User: What surface does this nanobody cover on its target, a protein adenylyltransferase from Pseudomonadota?

Target: MGREIRSVDIAKGGTRFCTCGRIDAEAQKIFDALQKDHWLSGLNKERFCEKLAEYYCELNMIHPFREGNGRVQRIFFEHLALSAGYELDWENVSRDEWIQANIDGVNVNYGPMEKIFKRIVRPL

Starting nanobody: QVQLVESGGGLVQAGGSLRLSCAASGLGVWRLTLGWYRQAPGKQRELVAAIDSDGSTKYGDFVKGRFTISRGNAKNTVYLQMNSLSVEDTAVYYCAALGPLALFLGLLGPDSNGYWGQGTQVTVSS

Reply: It covers a mostly helical face, where the target's charged Arg22, Glu26, Lys29 and Glu58 lie near nonpolar Met61 and Ile62, plus a loop carrying Val108. Every structure and outcome here is computed, with no binding measurements behind it.

User: Binder Phe104 rests against target Thr19 and Arg22, while binder Asp111 has no steady partner. Before I order F104R/D111S, is it predicted to hurt binding?

Reply: Yes, predicted binding suffers, so the start remains the current lead. No reliable pose emerges. An arginine beside target Arg22 may be repelled, though either change could be responsible.

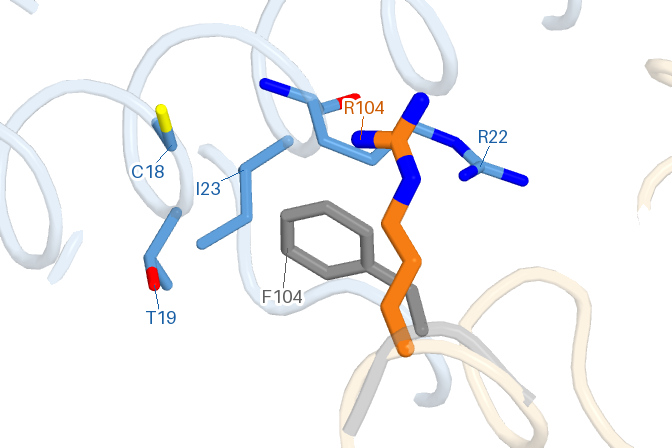
F104R on the earlier pose near target Thr19 and Arg22, with the old side chain gray, the new one orange and target residues blue. In every panel, a dashed line is a polar contact in that particular model; the text goes by what most predictions agree on, which may be fewer bonds.

User: Binder Trp30 leans on target Lys29. Is W30S/F104E, which replaces it and that same phenylalanine, predicted to strengthen or weaken binding?

Reply: It is predicted to strengthen it, and becomes the current lead. Ser30 makes no lasting contact, but Glu104 stays against target Thr19 and Arg22 and adds a salt bridge to the arginine. That charge pairing plausibly helps, although the two changes share the credit.

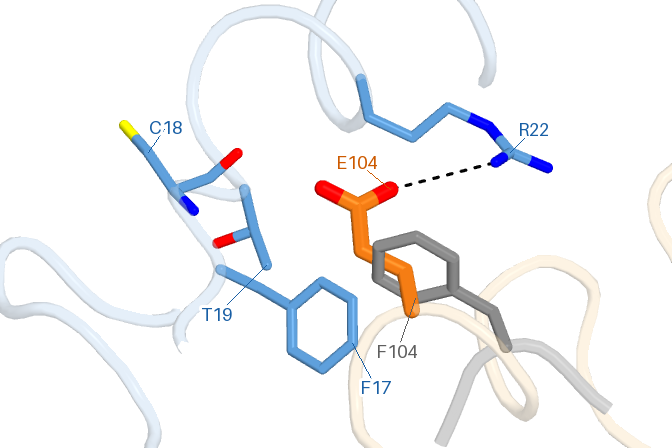
F104E beside target Phe17, Cys18, Thr19 and Arg22.

User: Binder Leu27 lies against target Glu54 and Tyr55, binder Leu105 grazes target Thr19, and binder Asp111 is unengaged. Is L27R/L105F/D111N a poorer predicted binder than the current lead?

Reply: Yes, far poorer in the prediction, with no dependable pose. Arginine might seem suited to target Glu54, but the leucine's nonpolar packing may matter more.

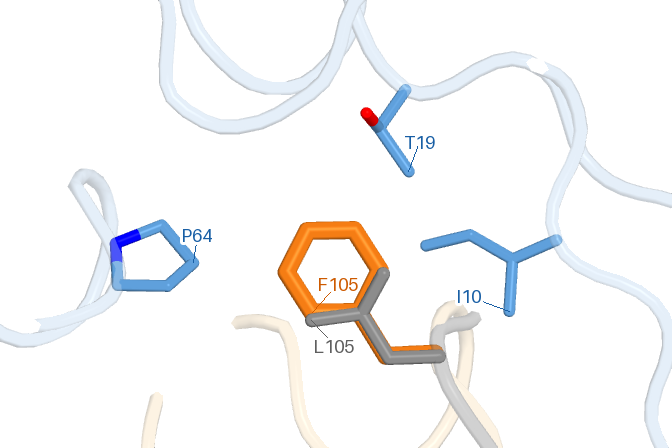
L105F on the earlier pose, with target Ile10, Thr19 and Pro64.

User: Binder Ser53 brushes target Glu26 and Lys29, and binder Asp54 pairs with that lysine despite the nearby glutamate. Would S53D/D54N/L105R, which also replaces the leucine near target Thr19, hurt binding?

Reply: Yes, predicted binding suffers badly, and the placement is uncertain. Moving the negative charge may sacrifice the salt bridge, while Arg105 could bring positive charge toward target Arg22.

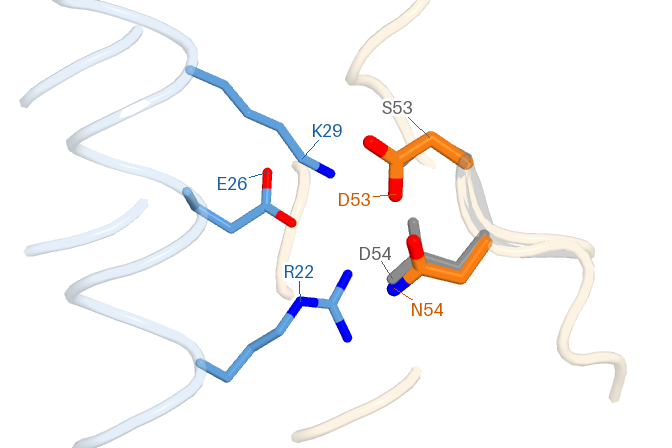
S53D/D54N on the earlier pose, with target Arg22, Glu26 and Lys29.

User: Binder Arg31 meets target Lys29 and forms a salt bridge with target Glu58. Binder Asp52 pairs with target Arg22, and binder Gly114 skims target Asn107. Does R31M/D52Y/G114Y strengthen or weaken binding?

Reply: It is predicted to weaken it greatly. There is no trustworthy pose, but neutral replacements cannot keep either salt bridge, which probably contributes.

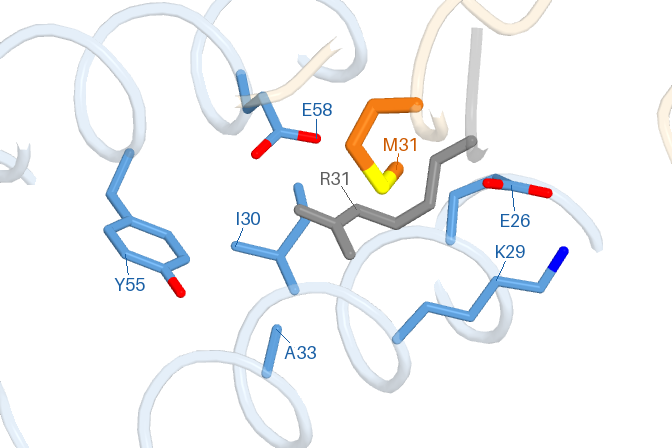
R31M on the earlier pose, near target Lys29 and Glu58.

User: Binder Pro100 nestles against target Glu26, Met61 and Ile62, with a backbone hydrogen bond to target Arg22. Binder Gly28 and Gly114 just reach target Glu58 and Asn107, respectively. Is G28R/P100S/G114T a poorer binder?

Reply: Yes, it is predicted to be much poorer, without a settled pose. Serine lacks proline's rigid, nonpolar ring, and replacing the glycines may also strain the loops.

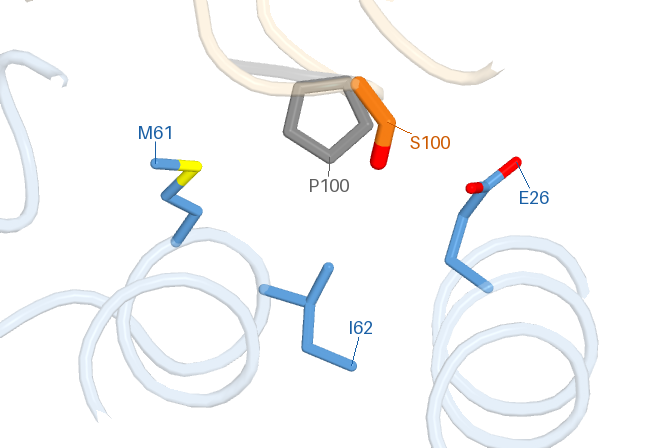
P100S on the earlier pose, with target Glu26, Met61 and Ile62.

User: L27Y/N113K replaces the leucine on target Glu54 and Tyr55 and the asparagine on target Asn107. Before it goes on the order sheet, does it hurt binding?

Reply: Yes, computed binding drops sharply, and the new contacts are unresolved. Tyrosine may be too bulky here, or lysine may fit the target loop poorly.

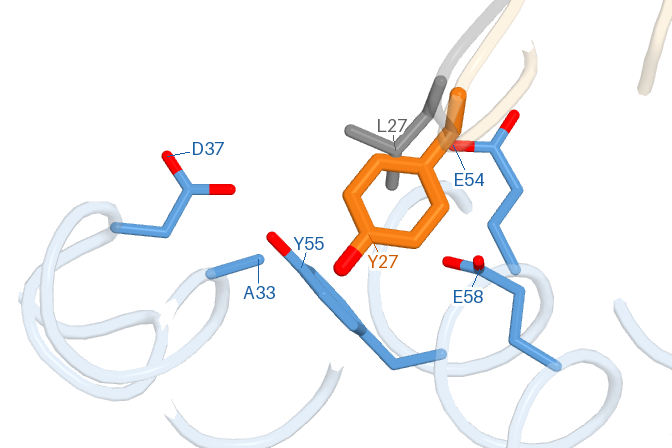
L27Y on the earlier pose, near target Glu54, Tyr55 and Glu58.

User: R31K/S53D/D54N alters the salt-bridge partners of target Glu58 and Lys29, plus the serine near target Glu26. Is binding expected to strengthen or weaken?

Reply: It is expected to weaken greatly, with no convincing pose. Lysine keeps the charge but lacks arginine's broad hydrogen-bonding tip. S53D/D54N also features in an earlier large loss, making that pair suspect.

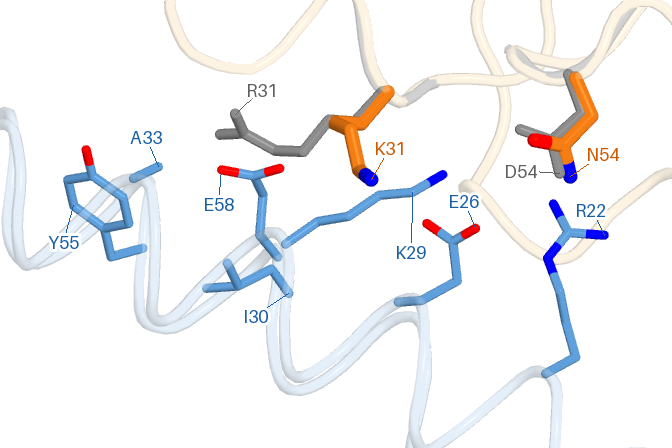
R31K/D54N on the earlier pose, near target Glu26, Lys29 and Glu58.

User: Binder Leu98 and Leu105 lightly touch target Val108 and Thr19, respectively, while binder Glu104 contacts target Thr19 and Arg22. Is L98H/E104D/L105G a poorer binder than the current lead?

Reply: No, it is a better predicted binder and becomes the current lead. Asp104 keeps the salt bridge to target Arg22 without the packing, and Gly105 has no steady contact. His98 only grazes target Val108, which binder Ala97 now rests against. Glycine's flexibility may help position the shorter acid, but the contacts do not clearly explain the gain.

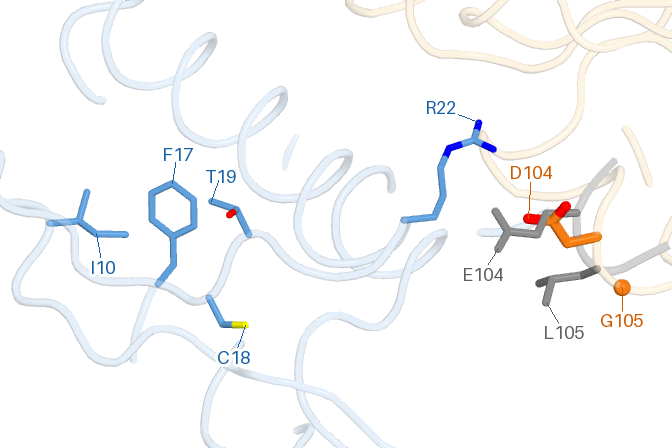
E104D/L105G near target Thr19 and Arg22.

User: H98L/L103E/D104E changes the histidine near target Val108, a leucine with no steady contact, and the aspartate paired with target Arg22. Would it hurt binding?

Reply: Yes, predicted binding suffers severely, and no reliable pose remains. Both restored residues belong to an earlier lead, so their value may depend on the surrounding loop, or Glu103 may disturb it.

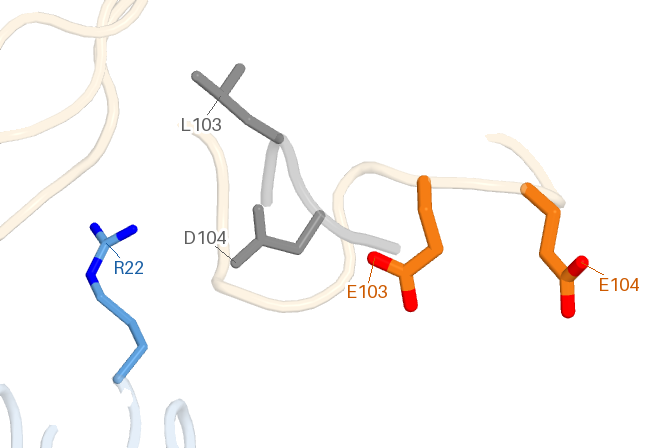
L103E/D104E on the earlier pose, with target Arg22.

User: D104E/G105L replaces that same bridging aspartate and the unengaged glycine beside it. Does predicted binding strengthen or weaken?

Reply: It is predicted to weaken greatly, with no clear placement. This variant keeps only His98 from the last gain, so histidine alone appears insufficient. Asp104, Gly105 or their combination probably matters.

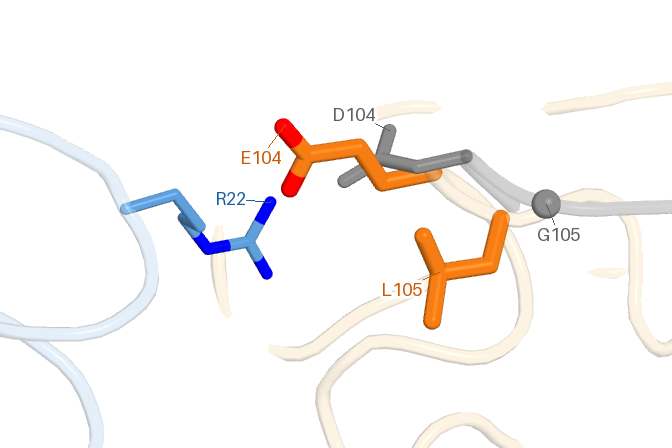
D104E/G105L on the earlier pose, with target Arg22.

User: Is L103E/D104E a poorer binder? It again replaces the unengaged leucine and the aspartate on target Arg22, this time keeping binder His98.

Reply: Yes, it is predicted to be poorer. The nanobody adopts a different pose in which neither glutamate holds a target contact. The loss is smaller than in the round that includes H98L, suggesting that His98 helps in this setting.

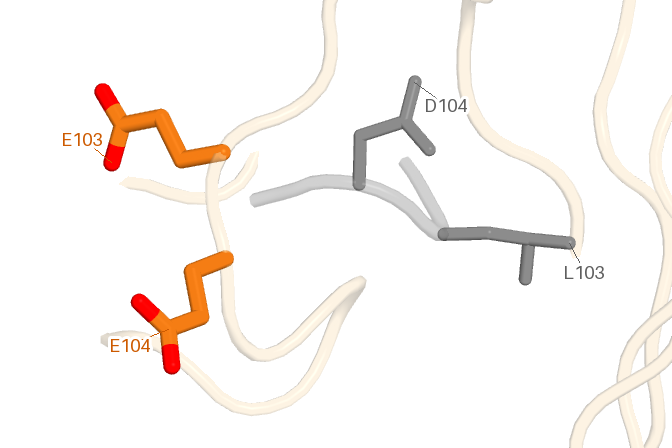
L103E/D104E with the old binder laid onto the new pose, and no target residue close enough to draw.

User: L27R/H98F replaces the leucine against target Glu54 and Tyr55 and the histidine skimming target Val108. Before I order it, does it hurt binding?

Reply: Yes, modelled binding falls steeply, leaving the pose uncertain. Lost leucine packing or the loss of histidine's polar ring could be responsible.

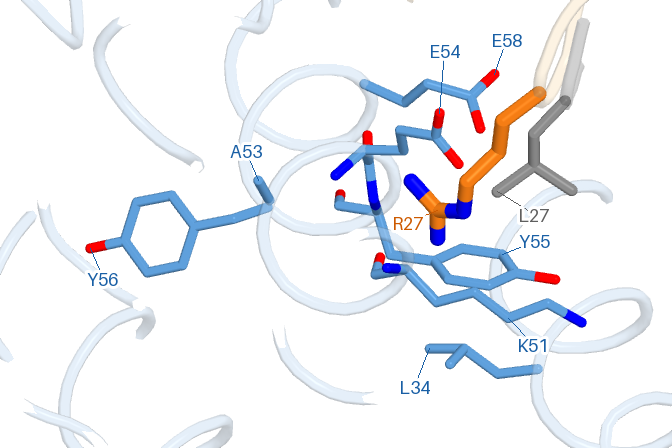
L27R on the earlier pose, near target Lys51, Glu54 and Tyr55.

User: Binder Asp52 and Asp104 both pair with target Arg22, and binder Ala97 sits against target Val108. Does D52S/A97V/D104E strengthen or weaken binding?

Reply: It is predicted to weaken it greatly, with no dependable pose. Removing one acid and lengthening another may disrupt the pairing around that arginine, while valine could crowd the target loop.

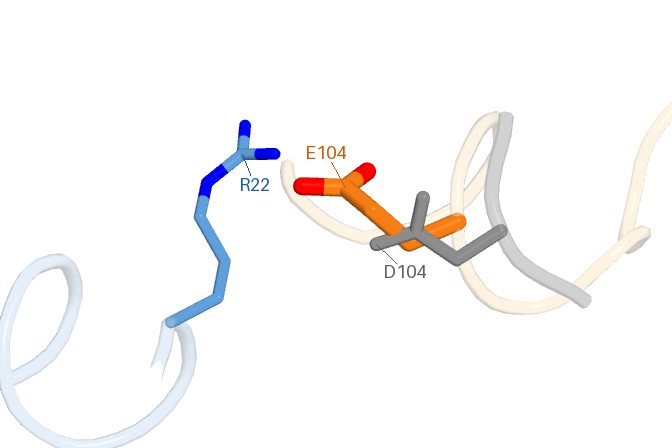
D104E on the earlier pose, with target Arg22.

User: Binder Leu101 presses against target Arg22 and Ile62, and binder Gly114 brushes target Asn107. Is L101W/G114N a poorer binder than the current lead?

Reply: Yes, far poorer by prediction, and its contacts cannot be assigned. Tryptophan may overfill the leucine's space, though losing glycine could also reshape the loop.

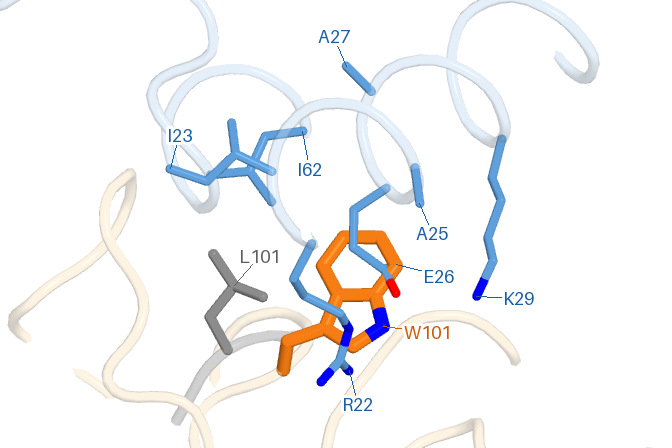
L101W on the earlier pose, near target Arg22, Glu26 and Ile62.

User: Binder Leu32 and Pro100 both contact target Met61, and binder Asn113 meets target Asn107. Would L32A/P100I/N113P hurt binding?

Reply: Yes, predicted binding suffers heavily, without a credible pose. Alanine offers less nonpolar surface, and removing one proline while adding another probably alters the long CDR3 loop's shape.

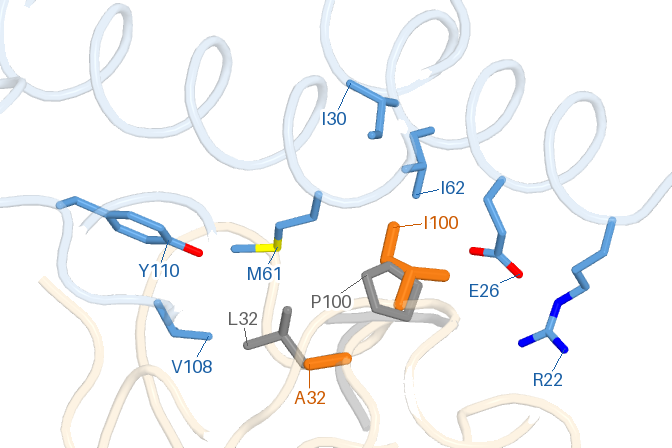
L32A/P100I on the earlier pose, near target Glu26, Met61 and Ile62.

User: L27R/L32S replaces the leucines lying on target Tyr55 and Met61. Is it predicted to strengthen or weaken binding?

Reply: It is predicted to weaken it greatly, and no firm pose emerges. Charged or small polar side chains are probably poor substitutes at these packing sites.

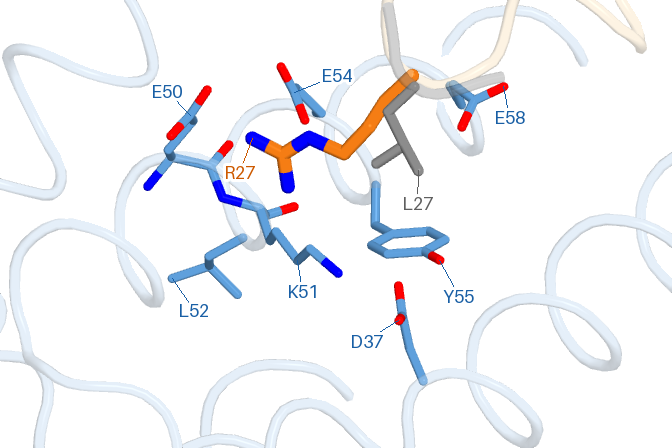
L27R on the earlier pose, near target Glu54, Tyr55 and Glu58.

User: L27F/L32N/G99N changes those same leucines and a glycine just touching target Met61 and Val108. Is it a poorer binder?

Reply: Yes, it is predicted to be far poorer, with no secure placement. Phenylalanine stays nonpolar but changes shape, Asn32 brings polarity toward the target's methionine, and Asn99 may lack room.

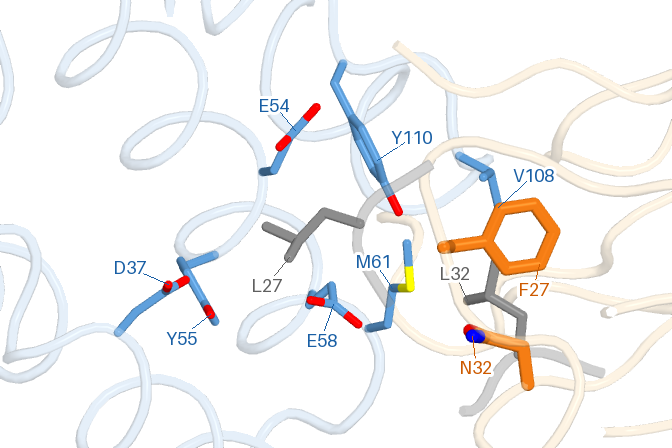
L27F/L32N on the earlier pose, near target Glu54, Tyr55 and Met61.

User: Which design comes out best overall?

Reply: The one carrying W30S/L98H/F104D/L105G relative to the start. It is predicted to bind far better, with moderate confidence in its modelled interface.

Final sequence: QVQLVESGGGLVQAGGSLRLSCAASGLGVSRLTLGWYRQAPGKQRELVAAIDSDGSTKYGDFVKGRFTISRGNAKNTVYLQMNSLSVEDTAVYYCAAHGPLALDGGLLGPDSNGYWGQGTQVTVSS

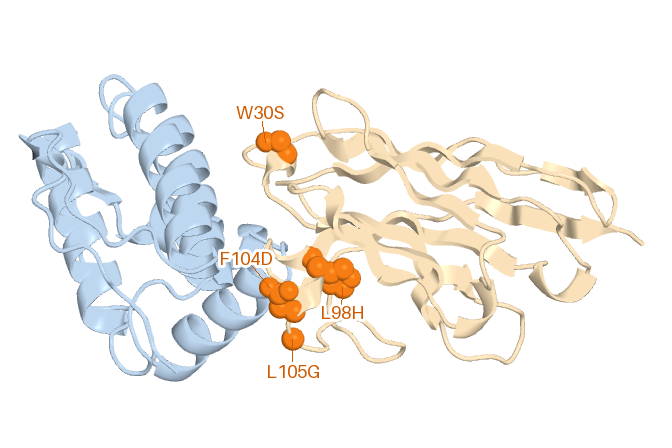
The whole final complex, with the target pale blue, the binder pale orange and side chains that differ from the start as orange spheres.

User: What does this target want from a binder?

Reply: The predictions favor acids around target Arg22, supplied by binder Asp52, Asp54 and Asp104. Binder Asp54 and Ser53 also engage target Lys29, while binder Arg31 pairs with target Glu58.

They also favor moderately sized nonpolar side chains on the helices: binder Leu27 on target Glu54 and Tyr55, and binder Leu32, Pro100 and Leu101 across target Met61 and Ile62. Binder Gln1, Val2, Ala97, Asn113 and Tyr115 hold the target loop around Val108. Within CDR3, Asp104 fares best alongside His98 and Gly105, although those two make little direct contact.

Variants that remove salt bridges, add positive charge near target Arg22, replace binder Pro100, or make the packing leucines polar or bulky all fare worse in the predictions. Because every round combines changes, these preferences are firmer for the combinations than for any single residue.